Stepwise mutation of an antibody Fv against a Rhodospirillales acyl-CoA dehydrogenase

The target is an acyl-CoA dehydrogenase from Rhodospirillales: MVGRSAVIRRQLTLAINAALGDETRYAAKLQAGGDFGAAKLAWAAIAEIRLALGSCASHDDDVYALHLGESLMDKRRDYLDLWDDPDGIGTSSFSRILDLVDSVT

The starting Fv, with heavy (HC) and light (LC) chains each numbered sequentially: VH: QVQLVQSGAEVKKPGSSVKVSCKASGYTFTDYHIHWVRQAPGQGLEWIGYIYPKVGYTEYNQNFKDKATITADESTNTAYMELSSLRSEDTAFYFCARMAGESNYWGQGTTVTVSS VL: DIQLTQSPSSLSASVGDRVTMSCKSSQSVLESYTGNNYFAWYQQKPGKAPKLLIYWASNLASGVPSRFSGSGSGTDFTLTISSLQPEDIATYYCHQYYDLYTFGGGTKLEIK

Modelled complex:
Amino acid sequence: MVGRSAVIRRQLTLAINAALGDETRYAAKLQAGGDFGAAKLAWAAIAEIRLALGSCASHDDDVYALHLGESLMDKRRDYLDLWDDPDGIGTSSFSRILDLVDSVT
Amino acid sequence: QVQLVQSGAEVKKPGSSVKVSCKASGYTFTDYHIHWVRQAPGQGLEWIGYIYPKVGYTEYNQNFKDKATITADESTNTAYMELSSLRSEDTAFYFCARMAGESNYWGQGTTVTVSS
Amino acid sequence: DIQLTQSPSSLSASVGDRVTMSCKSSQSVLESYTGNNYFAWYQQKPGKAPKLLIYWASNLASGVPSRFSGSGSGTDFTLTISSLQPEDIATYYCHQYYDLYTFGGGTKLEIK
């Protein structure tokens, strides 16, 4: 029998991967459109989100979402320290993923 | 000087496959999409797909998802397009291109002829 | 998929004429975040790769004569040649790069 924490983690992972797929398509669209500055911000946010996901892969299921939320907030801070994102193009990607994490914590 | 140089003309039999190369120079290869576009004799332009080499991200025209496979090799700055299960209708000119707003460079084209 | 419908499919005009052709997109190609229409016009002569004329709906590409202009936003776009020249004989394609990539069916331009 799969435990409740494992089910929650699996559903969260599926939702996050779908959302990242959407964010990746948007970043690619901006770059293809010649909006290179906006694309760079979008790609940089996606890269930090993927680093957060990777850093949490080994956590136990029952603490996964908590640690992922903390890692995402740390990576968002790192992103904002490096990038001037006044229109929030990369910040919105973090918010979308954090909202998914918050929905199960 | 940005250049896209494609491999030479191909003559193939129905049911076989072909792999066309597109060697890029004059820029940072991983920073830009490489697109593939075909044009059958006397016909319009048809987008096949692209690859973004930095992350290996691909997108395809739905009509080509079971026909074309686009890859890239960063060590040689070369993109590839493989067409499988060739049919006479696949006879066309095939272009690679770097298309991003004002940035627009095309390869010389590769003729692929499919005949028995 | 975003469909592009070009009209007319063929066009015949005299040297010196003002020539217009149009392209309709089934969906808006305006990127609201940046304010840019991801829309282009290409010129293609037989046996050659397409040549970019206009990007972002109205921006003239480098090296393109000033007699070419593009206008429109969202879904309705027009290419204009202010004074047709003999070297403008070509097929013209509209192109969207907002959601994947689509070319219009082309407008073949001939001189009377």

All structures and mutational effects described here come from computational prediction, not from measurement.

Step 1 puts serine in place of HC Tyr57, which lies against target Thr24 and Ala28, and glutamine in place of LC Tyr97, which contacts target Gly33. The variant ranks worse than the starting design, which remains the incumbent. It cannot be placed reliably on the target, perhaps because one or both rings supply needed packing surface.

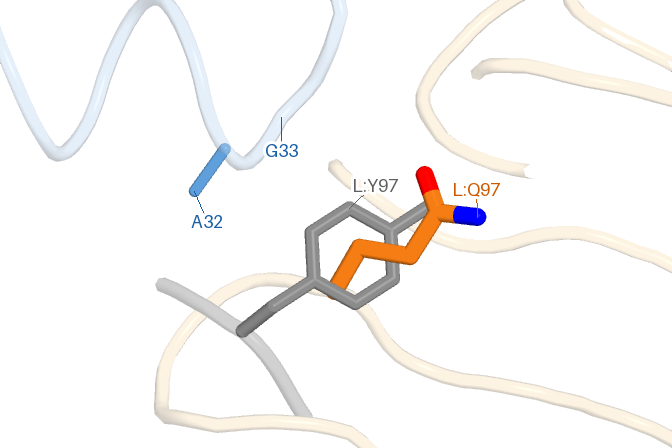
Glutamine in place of LC Tyr97 near target Ala32 and Gly33, with the old side chain gray, the new one orange and target residues blue. These views use one predicted model apiece and draw its polar contacts as dashes; only those that persist from model to model count as bonds in the text.

Step 2 introduces glutamate in place of HC Tyr32, which rests on target Phe36, and histidine in place of LC Asn36, which hydrogen-bonds to target Asp35. Predicted affinity is higher, and both mutations are carried forward. Glutamate still meets Phe36 and histidine keeps the hydrogen bond, so the contacts do not explain the gain.

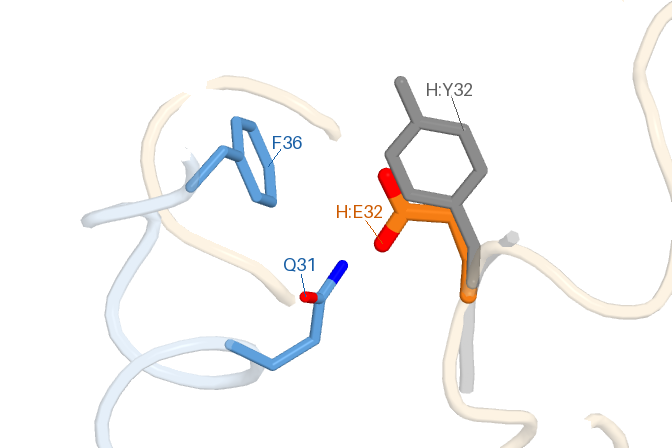
Glutamate in place of HC Tyr32, with target Gln31 and Phe36.

Step 3 tries glutamate in place of HC Tyr57, now against target Thr24, Arg25 and Ala28, and leucine in place of LC Tyr38, which contacts target Lys29, Gly33 and Asp35 and hydrogen-bonds to that aspartate. The calculation strongly disfavors the pair. No dependable complex emerges; leucine's inability to donate the bond may contribute, as may the loss of either ring.

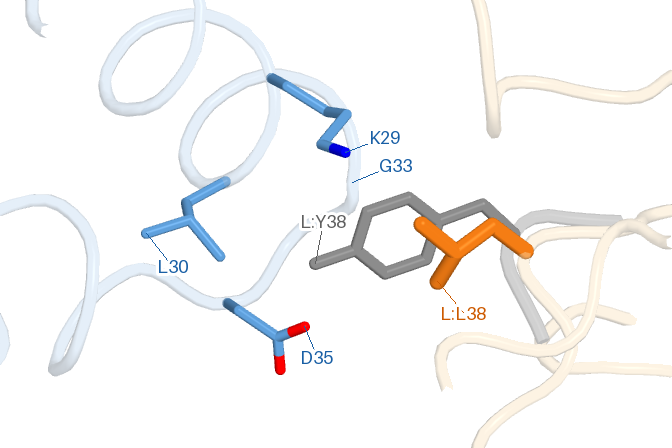
Leucine in place of LC Tyr38, overlaid on the incumbent's pose with target Lys29, Leu30, Gly33 and Asp35.

Step 4 combines lysine in place of HC Tyr57, beside target Arg25, with proline in place of LC Thr34, a hydrogen-bond partner of target Asp35. Predicted affinity is far lower, and the binding mode is uncertain. Lysine may be repelled by the arginine, while proline removes a hydroxyl and constrains the loop.

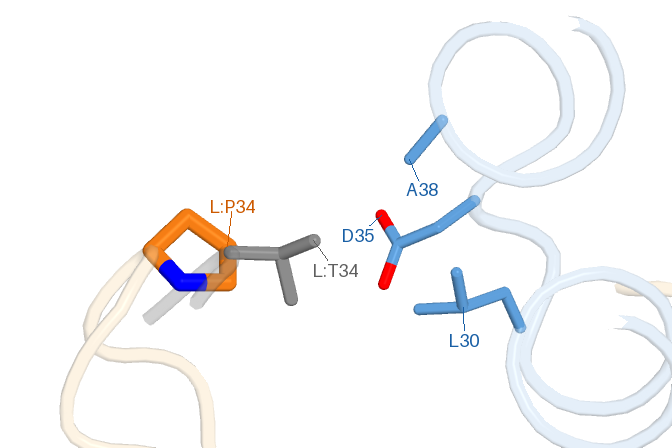
Proline in place of LC Thr34, overlaid on the incumbent's pose with target Leu30, Asp35 and Ala38.

Step 5 has leucine in place of HC Glu32, which contacts target Phe36, and threonine in place of HC Gly101, which grazes target Ala32, Gly33 and Gly34. The modelled interaction gets weaker. Leucine makes no lasting contact, and threonine only brushes the two glycines. HC His33 loses its packing and hydrogen bond with target Ala28, and HC Ala100 leaves target Ala32, suggesting a shift in how the heavy chain sits.

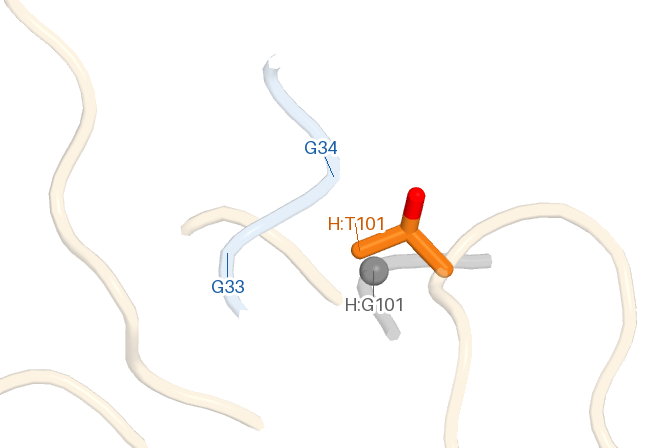
Threonine in place of HC Gly101, with target Gly33 and Gly34.

Step 6 sets arginine in place of HC Tyr57, on target Thr24, Arg25 and Ala28, and glutamate in place of HC Gly101, near target Ala32 to Gly34. The variant ranks far worse and has no well-defined position on the target. Like charges near Arg25 and crowding where the glycine sat are both plausible causes.

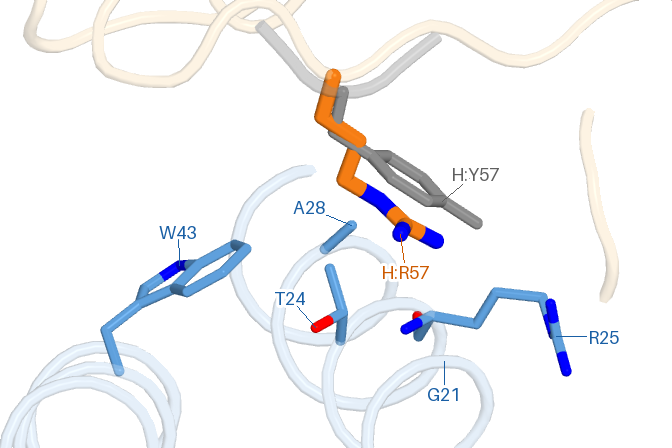
Arginine in place of HC Tyr57, overlaid on the incumbent's pose with target Gly21, Thr24, Arg25, Ala28 and Trp43.

Step 7 again uses glutamate in place of HC Gly101, now with tryptophan in place of LC Tyr38; both original residues lie by target Gly33. The result is expected to be a much weaker binder. Its geometry is unresolved, but either larger side chain could obstruct a close approach to the target's glycines.

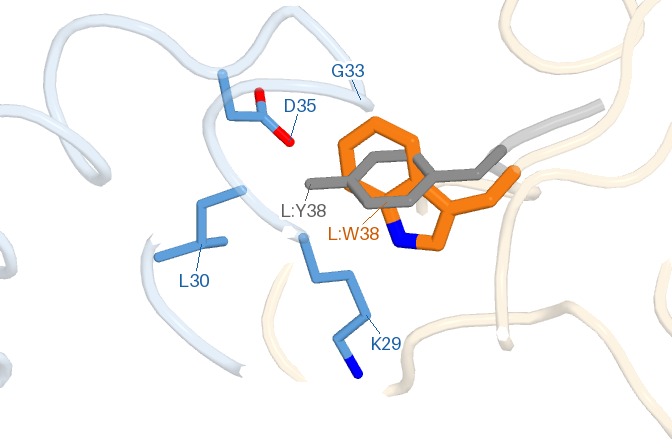
Tryptophan in place of LC Tyr38, overlaid on the incumbent's pose with target Lys29, Leu30, Gly33 and Asp35.

Step 8 puts proline in place of LC Ser32, which has no persistent target contact, and isoleucine in place of LC Tyr33, which lies on target Asp87 and Ile89. The calculation favors this variant, which becomes the incumbent. Isoleucine retains the hydrophobic contact with Ile89, and proline stays off the target, possibly stiffening the loop. The gain comes even though HC His33 disengages from target Ala28, and HC Val55 from target Trp43.

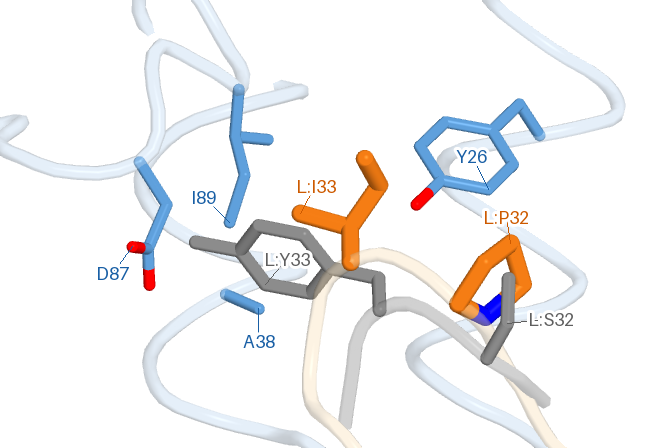
Isoleucine in place of LC Tyr33 and proline in place of LC Ser32, with target Tyr26, Ala38, Asp87 and Ile89.

Step 9 tests proline in place of HC Glu32, now only skimming target Gln31 and Phe36, and asparagine in place of LC Tyr38, which spans target Lys29, Gly33 and Asp35. Predicted affinity is much lower, with no trustworthy placement. Asparagine is probably too short to cover that patch, and proline may distort its own loop.

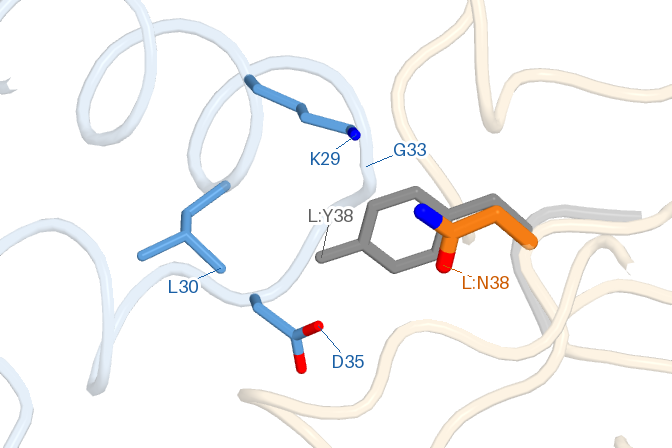
Asparagine in place of LC Tyr38, overlaid on the incumbent's pose with target Lys29, Leu30, Gly33 and Asp35.

Step 10 brings lysine in place of HC Glu32, near target Gln31 and Phe36, and arginine in place of LC Tyr98, which leans on target Lys29. The pair ranks far worse. The complex is poorly defined, though added positive charge plausibly suits a helix bearing Arg25 and Lys29 badly.

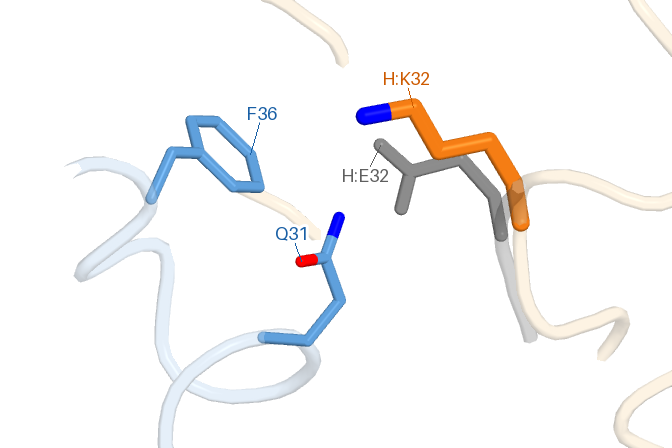
Lysine in place of HC Glu32, overlaid on the incumbent's pose with target Gln31 and Phe36.

Step 11 alters two hydrogen-bond partners of target Asp35, with lysine in place of LC His36 and asparagine in place of LC Tyr38. The modelled interaction gets much weaker, and no reliable arrangement is found. A complementary charge apparently cannot make up for the original side chains.

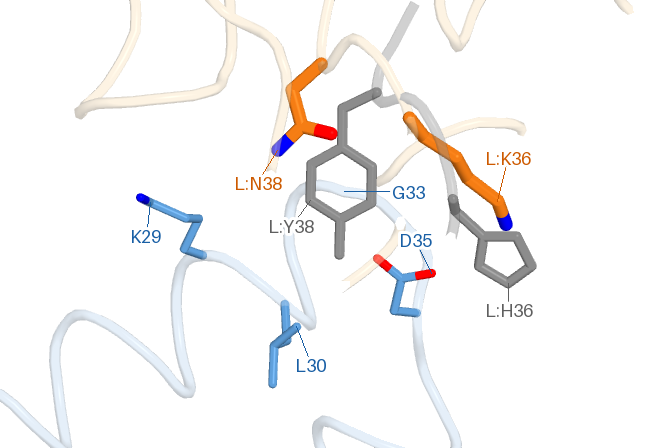
Asparagine in place of LC Tyr38 and lysine in place of LC His36, with target Lys29, Leu30, Gly33 and Asp35.

Step 12 pairs histidine in place of LC Tyr38, on target Lys29, Gly33 and Asp35, with tryptophan in place of LC Tyr101, which just reaches target Ala32. It is heavily disfavored by the calculation. Histidine keeps the Gly33 contact and the Asp35 hydrogen bond but no other packing, tryptophan finds no stable partner, and HC Ala100 loses target Ala32 and Phe36. The hydrogen bond alone may be insufficient, although tryptophan could share the blame.

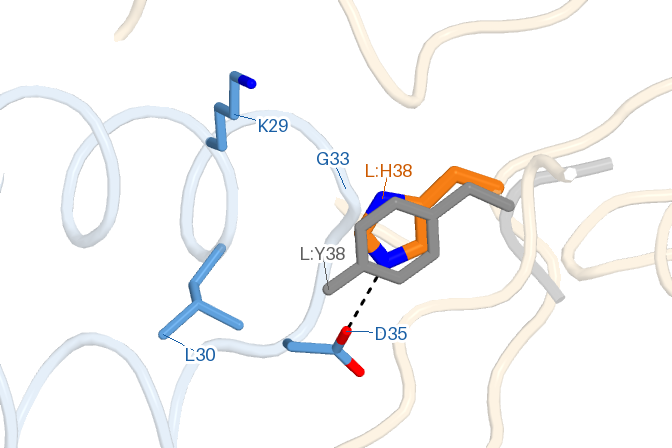
Histidine in place of LC Tyr38, with target Lys29, Leu30, Gly33 and Asp35.

Step 13 introduces leucine in place of HC Ala100, which sits against target Ala32 and Phe36, and arginine in place of LC Glu31, which hydrogen-bonds to target Tyr26 and contacts Leu30. A far weaker binder is expected, and its orientation is uncertain. Leucine may be too bulky, and arginine may repel target Lys29.

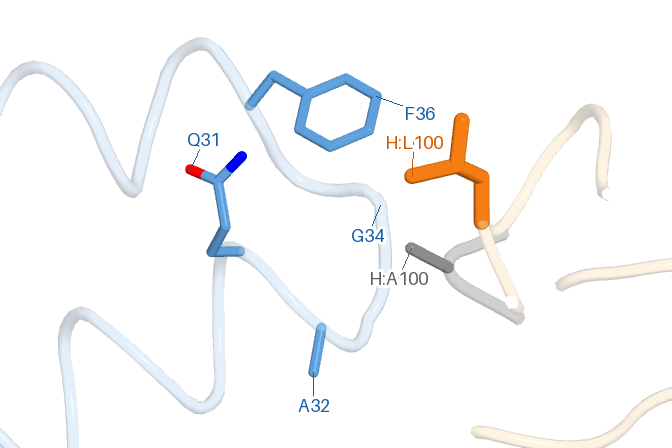
Leucine in place of HC Ala100, overlaid on the incumbent's pose with target Gln31, Ala32, Gly34 and Phe36.

Step 14 has histidine in place of HC Asn104, which lacks a consistent target contact, and aspartate in place of LC Tyr101, at the edge of target Ala32. Predicted affinity is higher, and both mutations join the incumbent. Neither new residue steadily engages the target, so the effect is probably indirect. HC His33 regains target Ala28 and HC Val55 regains target Trp43, while HC Ala100 loses target Ala32.

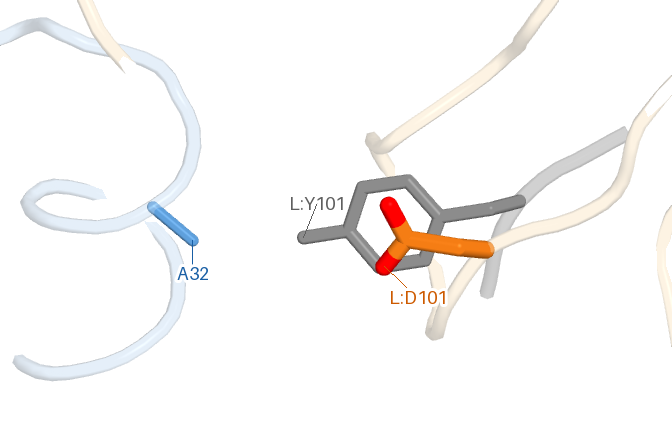
Aspartate in place of LC Tyr101, with target Ala32.

Step 15 tries histidine in place of HC Tyr50, in marginal contact with target Ala28, Lys29 and Ala32, and tyrosine in place of LC Glu31, on target Tyr26 and Leu30. The variant ranks worse. Histidine grazes only Ala32, and tyrosine lies on Lys29 and Leu30 without bonding to Tyr26. LC Ile33 trades target Asp87 and Ile89 for Tyr26, and HC His33 loses its bond to target Ala28. The lost hydrogen bonds may outweigh the new packing.

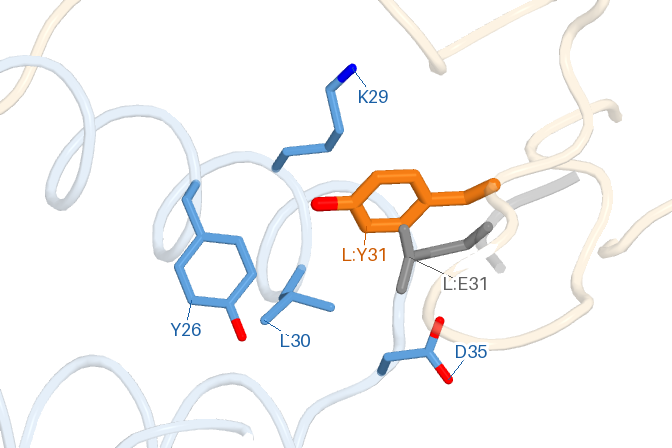
Tyrosine in place of LC Glu31, with target Tyr26, Lys29, Leu30 and Asp35.

Step 16 puts glycine in place of HC Glu32, again resting on target Phe36, and arginine in place of LC Tyr38, on target Lys29, Gly33 and Asp35. The modelled interaction becomes far weaker, leaving no credible pose. Glycine offers Phe36 no side chain, and arginine, though complementary to Asp35, would sit near Lys29.

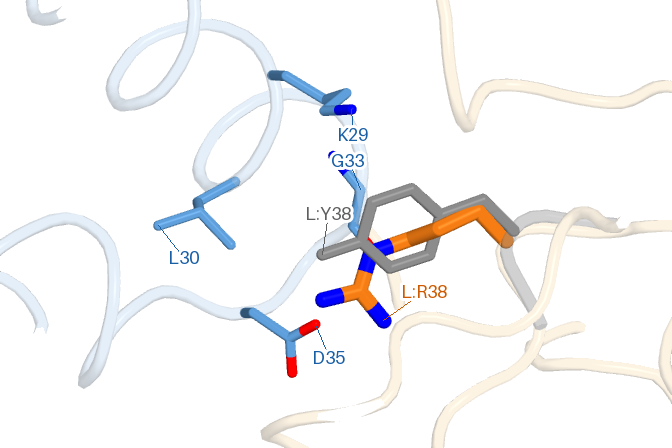
Arginine in place of LC Tyr38, overlaid on the incumbent's pose with target Lys29, Leu30, Gly33 and Asp35.

Step 17 uses phenylalanine in place of HC His33, which contacts target Ala28, Gln31 and Ala32 and bonds to the Ala28 backbone, and aspartate in place of LC Tyr98, on target Lys29. Predicted affinity is essentially unchanged, and the incumbent stays. Phenylalanine keeps the packing without the hydrogen bond, while the aspartate and LC Glu31 form salt bridges with Lys29. Gain and loss may cancel, or both may be small.

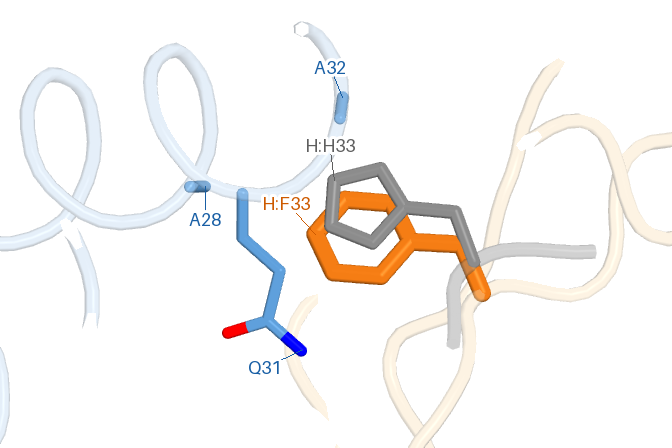
Phenylalanine in place of HC His33, with target Ala28, Gln31 and Ala32.

Step 18 combines tryptophan in place of HC Tyr57, on target Thr24, Arg25 and Ala28, with aspartate in place of LC Tyr38, the hydrogen-bond donor to target Asp35. The calculation strongly disfavors it. Tryptophan preserves the helix contacts, and the aspartate forms a salt bridge with target Lys29 but lies close to Asp35, which also loses its bond to LC Thr34. Loss of the tyrosine, compounded by repulsion between the carboxylates, is the likelier cause.

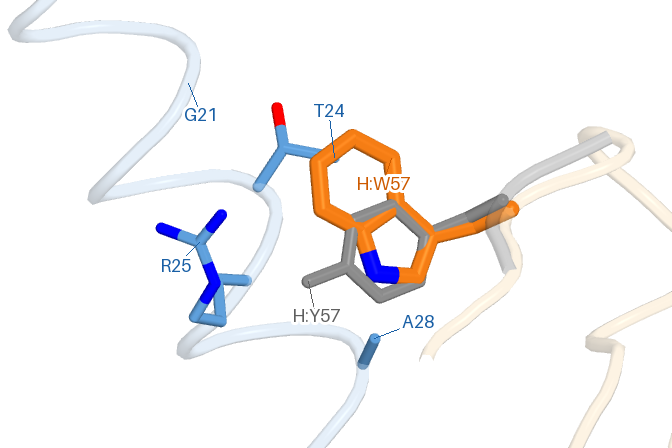
Tryptophan in place of HC Tyr57, with target Gly21, Thr24, Arg25 and Ala28.

The best design is that of step 14, carrying HC Glu32 and His104 and LC Pro32, Ile33, His36 and Asp101. It ranks far better than the start, and its interface is predicted with confidence. Its sequence is: VH: QVQLVQSGAEVKKPGSSVKVSCKASGYTFTDEHIHWVRQAPGQGLEWIGYIYPKVGYTEYNQNFKDKATITADESTNTAYMELSSLRSEDTAFYFCARMAGESHYWGQGTTVTVSS VL: DIQLTQSPSSLSASVGDRVTMSCKSSQSVLEPITGHNYFAWYQQKPGKAPKLLIYWASNLASGVPSRFSGSGSGTDFTLTISSLQPEDIATYYCHQYYDLDTFGGGTKLEIK

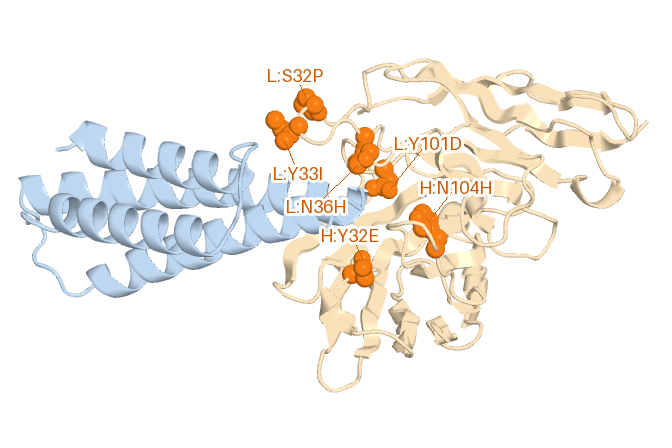
The final complex, with the target pale blue, the binder pale orange and side chains that differ from the start as orange spheres.

The predictions favor a binder that covers the target helix from Thr24 to Gly33 and surrounds target Asp35 with hydrogen-bond donors, here LC Thr34, His36 and Tyr38. Tyrosine seems especially suited to LC position 38, offering both a ring and a hydroxyl: every variant lacking it ranks far worse, although each carries a second mutation. LC Trp56 bonds to the target Gly33 backbone, LC Glu31 bonds to target Tyr26, and LC Ile33 gives target Ile89 a hydrophobic partner. On the helix, the favored designs keep rings at HC His33 and Tyr57 and LC Tyr97 and Tyr98, though HC Phe33 with LC Asp98 is tolerated. HC Tyr52 and Val55 cover target Trp43, HC Glu32 and Ala100 meet target Phe36, and HC Glu59 pairs with target Arg25.

With the caveat that no mutation is tested alone, the predictions argue against positive charge near target Arg25 and Lys29, negative charge beside target Asp35, and added bulk at HC Ala100 or Gly101. They favor mutations that keep a position's main contact or lie at the margin of the interface.